Nanobody variants against 2-amino-4-hydroxy-6-hydroxymethyldihydropteridine pyrophosphokinase

The target was 2-amino-4-hydroxy-6-hydroxymethyldihydropteridine pyrophosphokinase from unclassified Candidatus Hydrogenedentes.

Target sequence: MNEPSFKTCYISVGGNIHPEETIPRALEMLHAAHIIRGISTFYRTPPINRPEQPHYLNGAVMLPFEGQLRELKYAVLRPIEEALGRKRTVDKFAARAIDLDVVLCGQLVIEEPGLVIPDPDIRKRPFLAAALLELNRALVLPDDNTSLRALVNDEQRRALVPDVPFTTLLRERFLK

Starting nanobody, numbered sequentially rather than by an antibody scheme: EVQLVESGGGLVQAGGSLRLSCVASGITISSHVMAWYRQPPGNERDWVATIFKSSTYYADSVKGRFTVSRDNAKNTLYLQMNSLEPEDTATYYCWDLQRRIWGQGTLVTVSS

In silico complex, binder last:
Amino acid sequence: MNEPSFKTCYISVGGNIHPEETIPRALEMLHAAHIIRGISTFYRTPPINRPEQPHYLNGAVMLPFEGQLRELKYAVLRPIEEALGRKRTVDKFAARAIDLDVVLCGQLVIEEPGLVIPDPDIRKRPFLAAALLELNRALVLPDDNTSLRALVNDEQRRALVPDVPFTTLLRERFLK
Amino acid sequence: EVQLVESGGGLVQAGGSLRLSCVASGITISSHVMAWYRQPPGNERDWVATIFKSSTYYADSVKGRFTVSRDNAKNTLYLQMNSLEPEDTATYYCWDLQRRIWGQGTLVTVSS
């Protein structure tokens, strides 16, 4: 009768405990549940407030999603994180096997406990704005109509450290 | 119609074993990310184990005691639970990540 209603959702993906093994495994699980349509460049980034921890590999993916975003977070992303060894701790800067966060989805604006869309990190972290722009150059934050192009300048883009071999591996595996 | 139906729960003494089954109908689960969760009385639902393709993953609290497996010919997910403790008392649920469906649950009570 009715066609399902799909929105394009953008998921930030990161980790700094064996990320070359863990991130592809997370994407296998995610892709099996929801077809990944795009994969950004992945960057090597330093950990926040813990300079002795290993560097992260961080990027973003996009995929179509139908349903409530709380379902995506708690019924899709969290189970993958749990399976791959994420441990919740009071130290929000602790090393992590895998992080999967919904950061943007269609034109949705949500401010609820545990779910803030657009994710404030889009404004705070140049790699994330750059990754999202790579996935869709026309992106605008739906809460105030800010273009993502305004959130990252050339100096910030040049400071990003891409992992080209890792990015190529992911794209060849999931985007043929 | 898509359904997941759990069975095999019951009352068992500490140190005992149970095998739970989750039979899927209306879908084929062989390529799906499938998981077991449990909800202890008065508490939130906790992750127990996940299986995807040939890989299995376990919560720390059950590693070495529980084994998740799948029989693709029977379209059935299993949880073998050994060395059960009273803390394992919960309603156990089967979860299909792709379809985002839960079963109705099967109660496991472990007595001391």
């Amino acid at each position: 009768m009715n066609e399902p209603s799909f929105k394009t959702c953008y998921i930030s993906v990161g980790g700094n405990i064996h990320p070359e093994e863990t991130i592809p495994r997370a994407l296998e699980m995610l892709h099996a549940a929801h077809i990944i349509r795009g994969i950004s460049t992945f960057y090597r980034t330093p950990p926040i407030n813990r300079p002795e921890q290993p560097h992260y590999l961080n990027g973003a993916v996009m995929l179509p999603f139908e349903g409530q975003l709380r379902e995506l977070k708690y019924a899709v992303l969290r189970p993958i994180e749990e399976a791959l060894g994420r441990k919740r701790t009071v130290d929000k800067f602790a090393a992590r096997a895998i992080d999967l966060d919904v950061v943007l989805c269609g034109q949705l604006v949500i401010e609820e406990p545990g779910l803030v869309i657009p994710d404030p990190d889009i404004r705070k972290r140049p790699f994330l704005a750059a990754a999202l722009l790579e996935l869709n150059r026309a992106l605008v934050l739906p809460d105030d109509n800010t273009s993502l192009r305004a959130l990252v300048n050339d100096e910030q883009r040049r400071a990003l450290v891409p992992d080209v071999p890792f990015t190529t591996l992911l794209r060849e595996r999931f985007l043929k | 119609e898509v359904q997941l139906v759990e069975s095999g729960g019951g009352l068992v003494q500490a140190g005992g074993s149970l095998r739970l089954s989750c039979v899927a109908s209306g879908i084929t689960i062989s390529s799906h990310v499938m998981a077991w969760y449990r909800q202890p009385p008065g508490n939130e639902r906790d992750w127990v184990a996940t299986i995807f393709k040939s890989s299995t993953y376990y919560a720390d609290s059950v590693k070495g005691r529980f084994t998740v497996s799948r029989d693709n010919a029977k379209n059935t997910l299993y949880l073998q639970m050994n060395s059960l403790e009273p803390e394992d008392t919960a309603t156990y649920y089967c979860w299909d990540l792709q379809r985002r469906i839960w079963g109705q649950g099967t109660l496991v009570t472990v007595s001391s």

All structures and binding outcomes here came from computational prediction, not measurement.

The first variant carried Q98V in the binder's CDR3 and was predicted to bind better than the starting design, making it the incumbent. Q98 had hydrogen-bonded to the backbone of target A32 and rested against A32 and A33, whereas valine touched only A33. A compact nonpolar side chain may suit this alanine patch well enough to outweigh the lost bond.

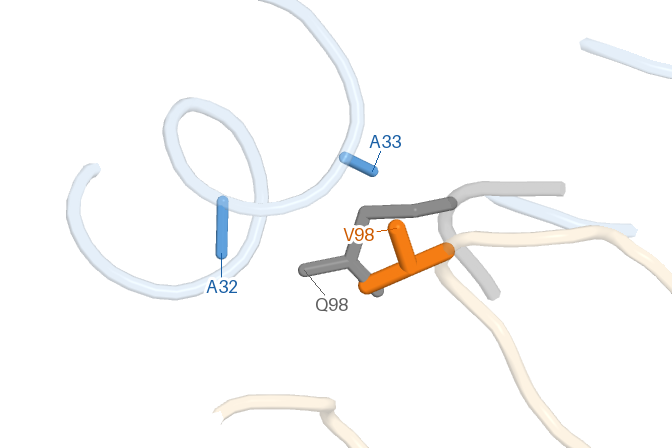
Q98V beside target A32 and A33, with the old side chain in gray, the new one in orange and target residues in blue. Here and below, any dashes link polar atoms that lie close in one sampled model; the discussion ignores those that don't recur across predictions.

R100P, also in CDR3, lowered predicted affinity. Arginine had lain along target F65, E71 and V76, forming a salt bridge with E71. Proline touched E71 and A75 but offered no charge, and binder W95 lost its hydrogen bond to the target's A75 backbone. The loss of charge and reach probably contributed.

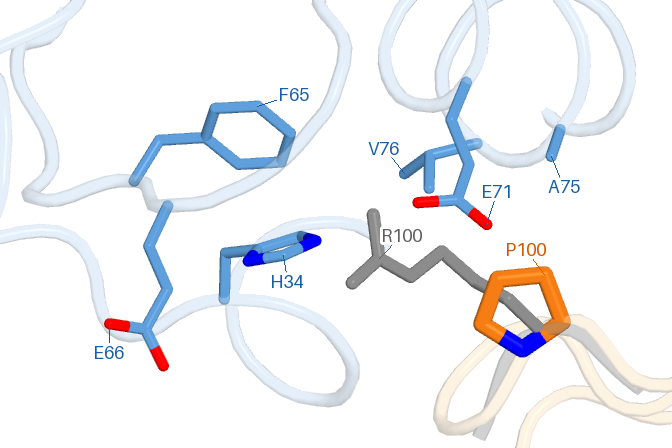
R100P with target F65, E71, A75 and V76.

In CDR2, F52Q was predicted to be highly damaging. The phenyl ring had covered E28, M29 and A32 on a target helix, and with glutamine the binder could not be placed reliably. A flexible polar amide is presumably a poor replacement for that flat, nonpolar surface.

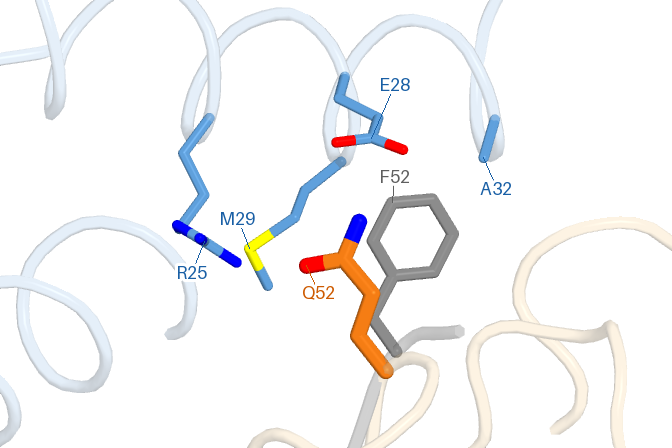
F52Q with target E28, M29 and A32.

With Y57M in CDR2, predicted binding was much weaker. Tyrosine had hydrogen-bonded to target R25 while contacting M29, A83, L84 and K87, thereby spanning two helices. The variant gave no dependable model of the complex, suggesting that hydrophobicity alone was insufficient here.

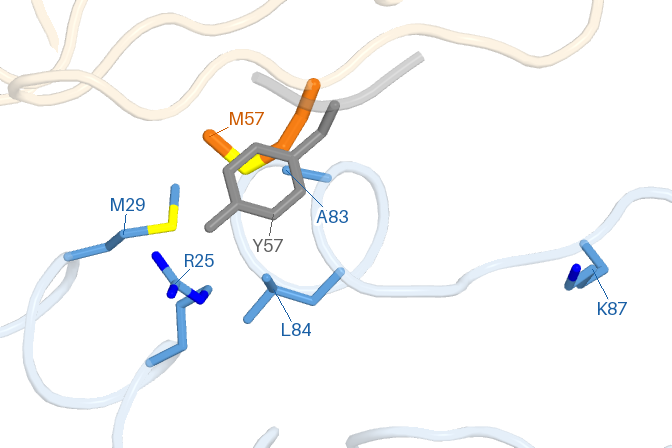
Y57M with target R25, M29, A83, L84 and K87.

Y57S was predicted to bind far worse than the incumbent, and its binding orientation was uncertain. Serine retains a hydroxyl, but is probably too short to deliver it to target R25 or fill the space beside M29, A83 and L84.

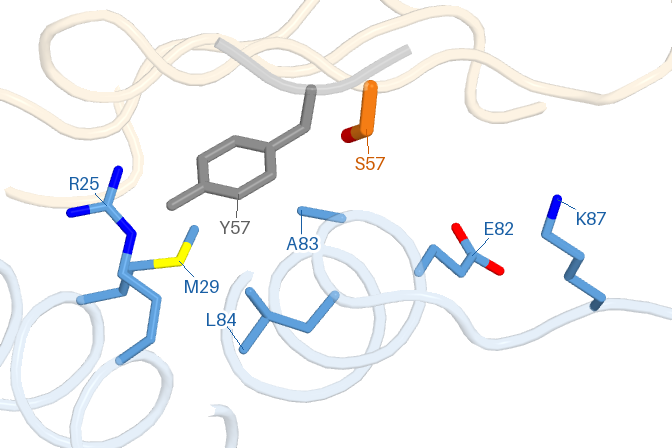
Y57S with target R25, M29, A83 and L84.

The CDR1 substitution V33L weakened predicted binding. Both side chains touched target M29, but contacts shifted elsewhere. Binder K53 gained a salt bridge to target E28 and binder R100 reached target H34, while binder W47, Y57 and V98 lost contact with target R86, K87 and A33, respectively. The larger leucine may have nudged the nanobody into a less favorable fit.

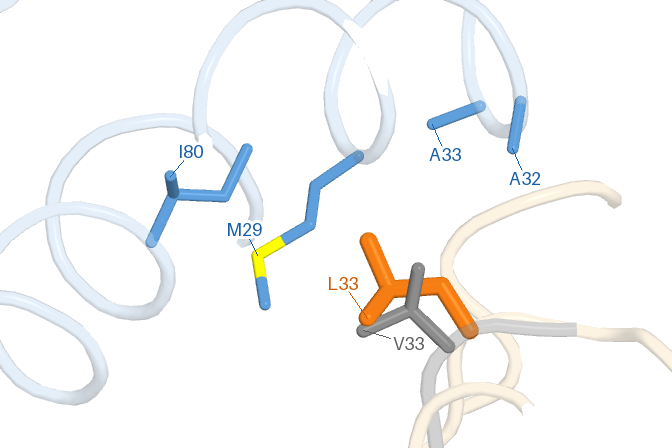
V33L with target M29, A32, A33 and I80.

For F52S, predicted affinity was far lower. No trustworthy bound arrangement emerged once the ring lying against target E28, M29 and A32 was gone. A small polar serine would be expected to leave that surface largely uncovered.

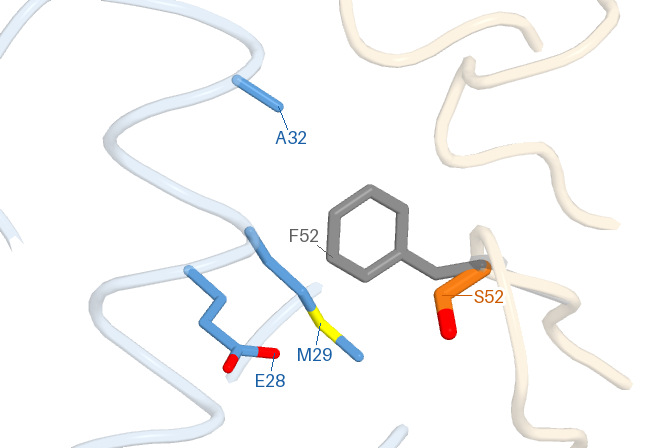
F52S overlaid on the incumbent's pose, with target E28, M29 and A32.

S55N and T56Y, made together in CDR2, were predicted to be damaging. Asparagine preserved serine's hydrogen bond to target R25. Threonine had only grazed target K87, and tyrosine found no consistent partner. Binder W95 also lost its hydrogen bond to the backbone of target A75. These changes did not clearly explain the result or single out either substitution.

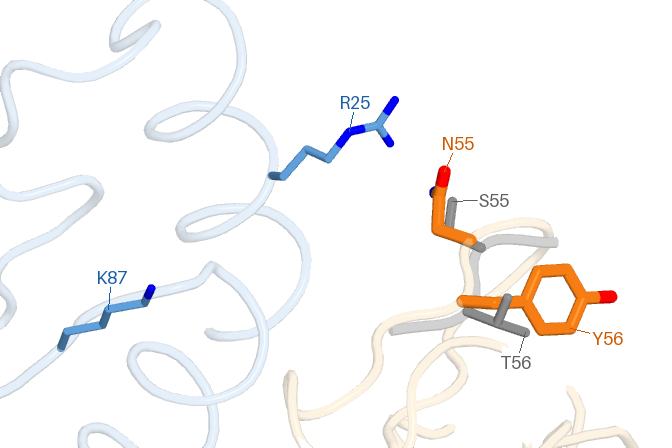
S55N and T56Y with target R25 and K87.

A variant combining F52Y and Y58V in CDR2 was predicted to bind much worse, and yielded no reliable complex. Binder F52 had sat against target E28, M29 and A32, while binder Y58 had merely brushed target R86. The added hydroxyl may have been hard to accommodate, or Y58 may have supported the loop, but the effects could not be separated.

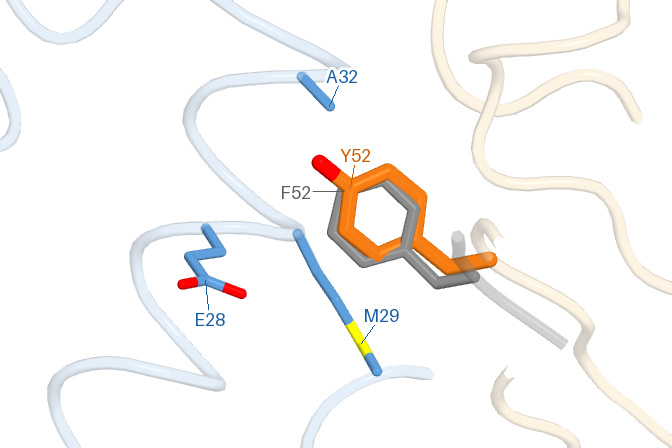
F52Y with target E28, M29 and A32.

S55L sharply reduced predicted affinity and left the binder's placement unresolved. Leucine's side chain cannot reproduce serine's hydrogen bond to target R25, and its nonpolar bulk probably fitted poorly beside that charged residue.

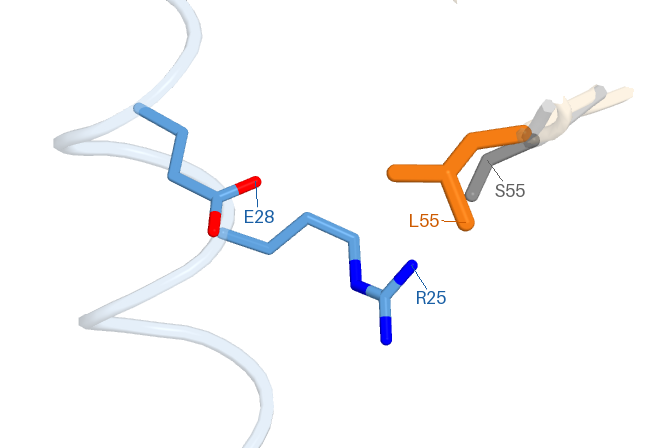
S55L overlaid on the incumbent's pose, with target R25 and E28.

R100I was predicted to be severely damaging, with no convincing bound structure. Isoleucine cannot form arginine's salt bridge with target E71. Lost charge and reach were again plausible causes, although the contacts did not explain why isoleucine fared worse than proline.

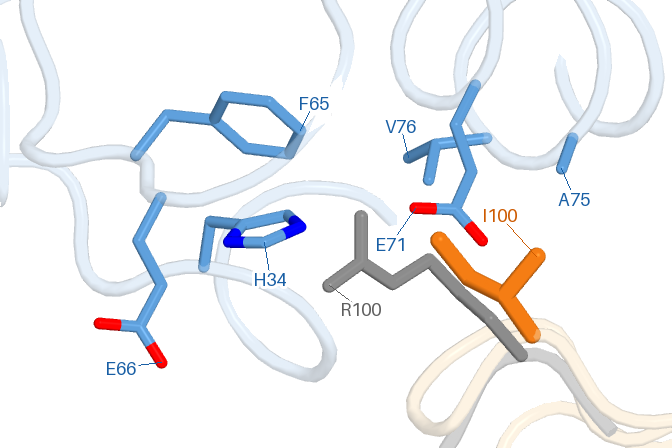
R100I overlaid on the incumbent's pose, with target F65, E71 and V76.

Pairing A59P in CDR2 with R100K made predicted binding much stronger, and both substitutions were carried forward. Alanine had made marginal contact with target R86, and proline made no lasting contact. Lysine stayed against target E71 and V76 and gained a hydrogen bond to H34, giving up the F65 contact and the E71 salt bridge. The hydrogen bond from binder W95 to target A75 also disappeared, so neither it nor the salt bridge appeared essential. Lysine may have fitted its positive charge better into this site, or proline may have stiffened the binder's backbone, but neither was tested alone.

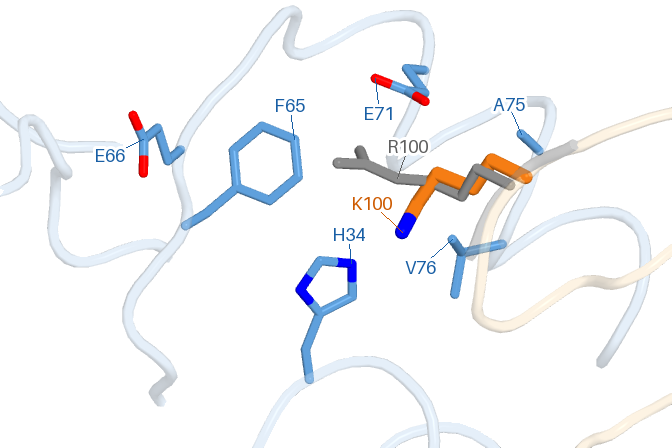
R100K with target H34, F65, E71 and V76.

F52L together with L97H in CDR3 gave far lower predicted affinity than the new incumbent, and no credible binding geometry. The pair removed the ring facing target E28, M29 and A32 and put a polar imidazole where leucine had met target V76 and P79. Either could have disrupted hydrophobic packing.

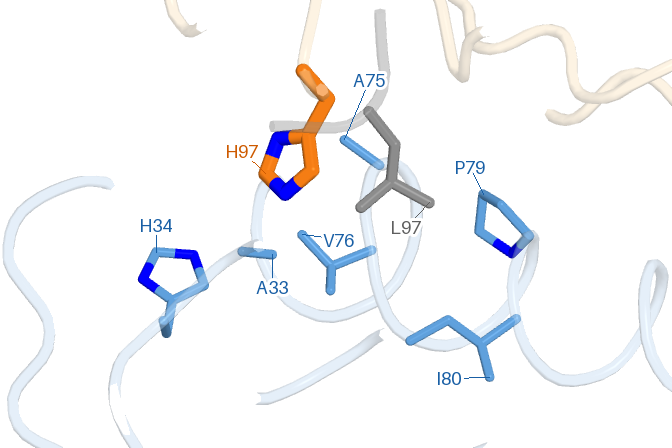
L97H with target V76, P79 and I80.

V98Q, a return to the starting residue, was predicted to bind worse. Glutamine touched target A32 and A33 just as valine did in the incumbent, without regaining its original hydrogen bond. The contacts alone did not explain the difference, but the result again pointed to a preference for a small nonpolar residue.

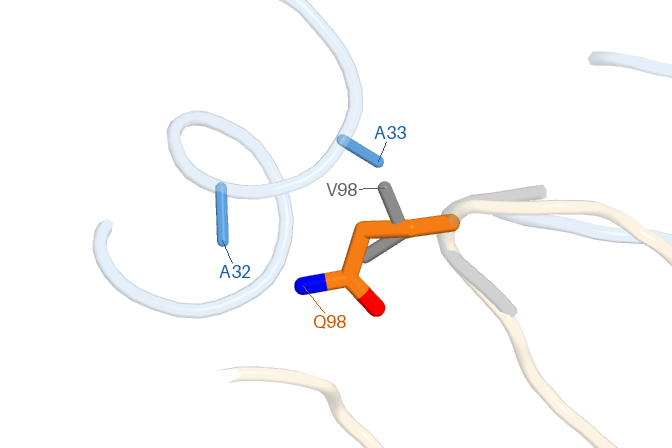
V98Q with target A32 and A33.

When S31G in CDR1 was combined with Y57W, predicted binding became far weaker. Glycine lost serine's faint contact with target A32. Tryptophan remained against target M29, A83 and L84, but touched R25 without tyrosine's hydrogen bond. The bulkier ring or a more flexible CDR1 could have been responsible.

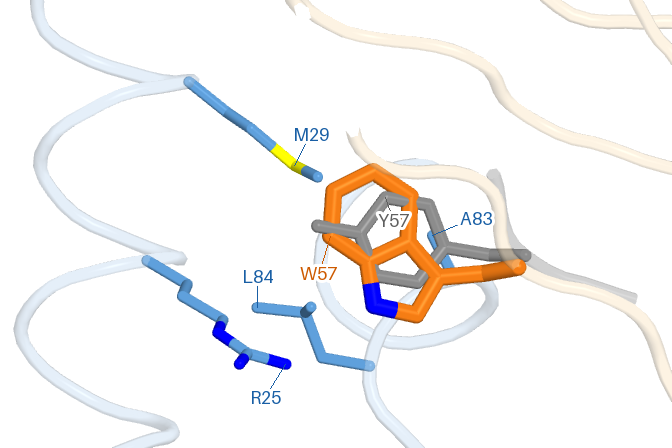
Y57W with target R25, M29, A83 and L84.

Y57A was predicted to be very damaging. Alanine reached only target A83, losing M29, L84 and the hydrogen bond to R25. A methyl group was apparently too small to bridge the helices as tyrosine had.

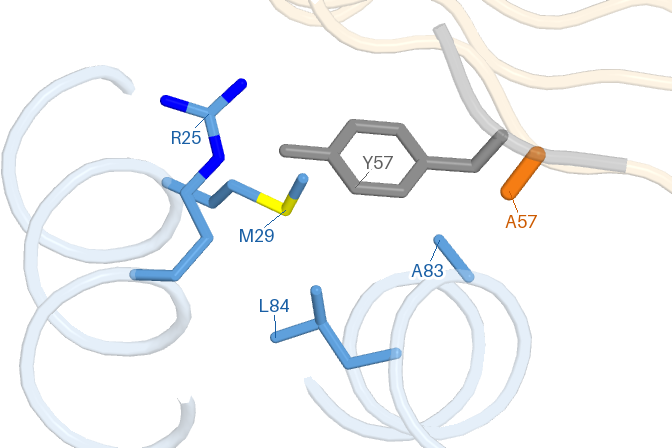
Y57A with target R25, M29, A83 and L84.

The CDR3 substitution W95F was predicted to be advantageous and became part of the incumbent. Tryptophan had been resting on target A75, no longer hydrogen-bonded to it, whereas phenylalanine contacted both A75 and P79. The smaller ring probably settled more closely against this nonpolar stretch of helix.

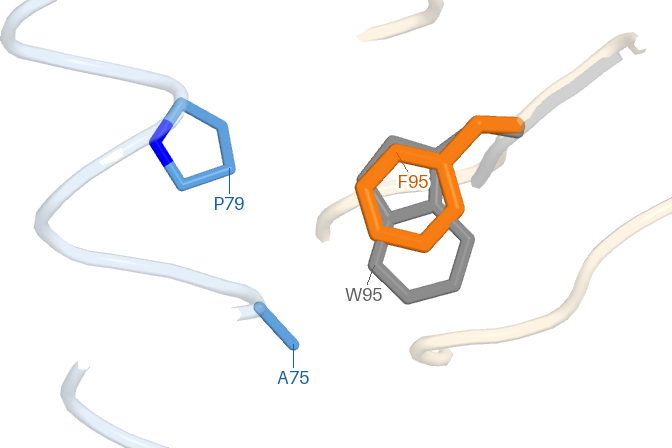
W95F with target A75 and P79.

Y57W on its own made predicted affinity much lower, and the complex could not be modelled with confidence. In this incumbent, tyrosine lay against target M29, A83 and L84 without bonding to R25. Its advantage over tryptophan therefore seemed to come from size and shape more than from that hydrogen bond.

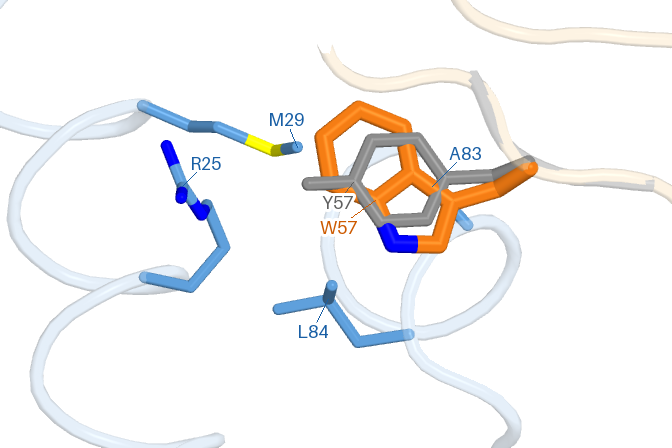
Y57W overlaid on the incumbent's pose, with target R25, M29, A83 and L84.

The best design overall carried A59P, W95F, Q98V and R100K. It was predicted to bind far better than the starting nanobody, and its interface was modelled with confidence.

Final sequence: EVQLVESGGGLVQAGGSLRLSCVASGITISSHVMAWYRQPPGNERDWVATIFKSSTYYPDSVKGRFTVSRDNAKNTLYLQMNSLEPEDTATYYCFDLVRKIWGQGTLVTVSS

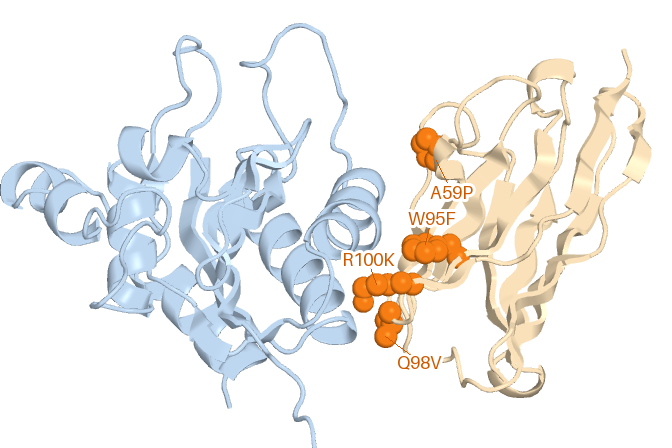
The final complex, with the target in pale blue, the binder in pale orange and side chains that differ from the start as orange spheres.

Against this target, the predictions favored closely fitted nonpolar side chains over the helices, with polar contacts around them. In CDR2, that meant F52 on target E28, M29 and A32, and Y57 across target M29, A83 and L84. In CDR3, it meant the modest ring of F95 on target A75 and P79, aliphatic L97 on target V76 and P79, and compact V98 on target A32 and A33. Position 100 did best with a long, positively charged residue, particularly lysine hydrogen-bonded to target H34 and accompanied by binder P59. Small residues were preferred at binder V33 and S55. The final model also placed binder Y37, W47 and T50 against the target's E82 and A83 patch, and binder D60 in a salt bridge with target K87, although these positions were never varied.

The predictions argued against replacing F52 or Y57, adding bulk at 33 or 55, returning to glutamine at 98, or removing the charge at 100. Histidine at 97 was suspect too, though tried only in a pair. Overall, side-chain fit appeared to matter more than retaining every hydrogen bond.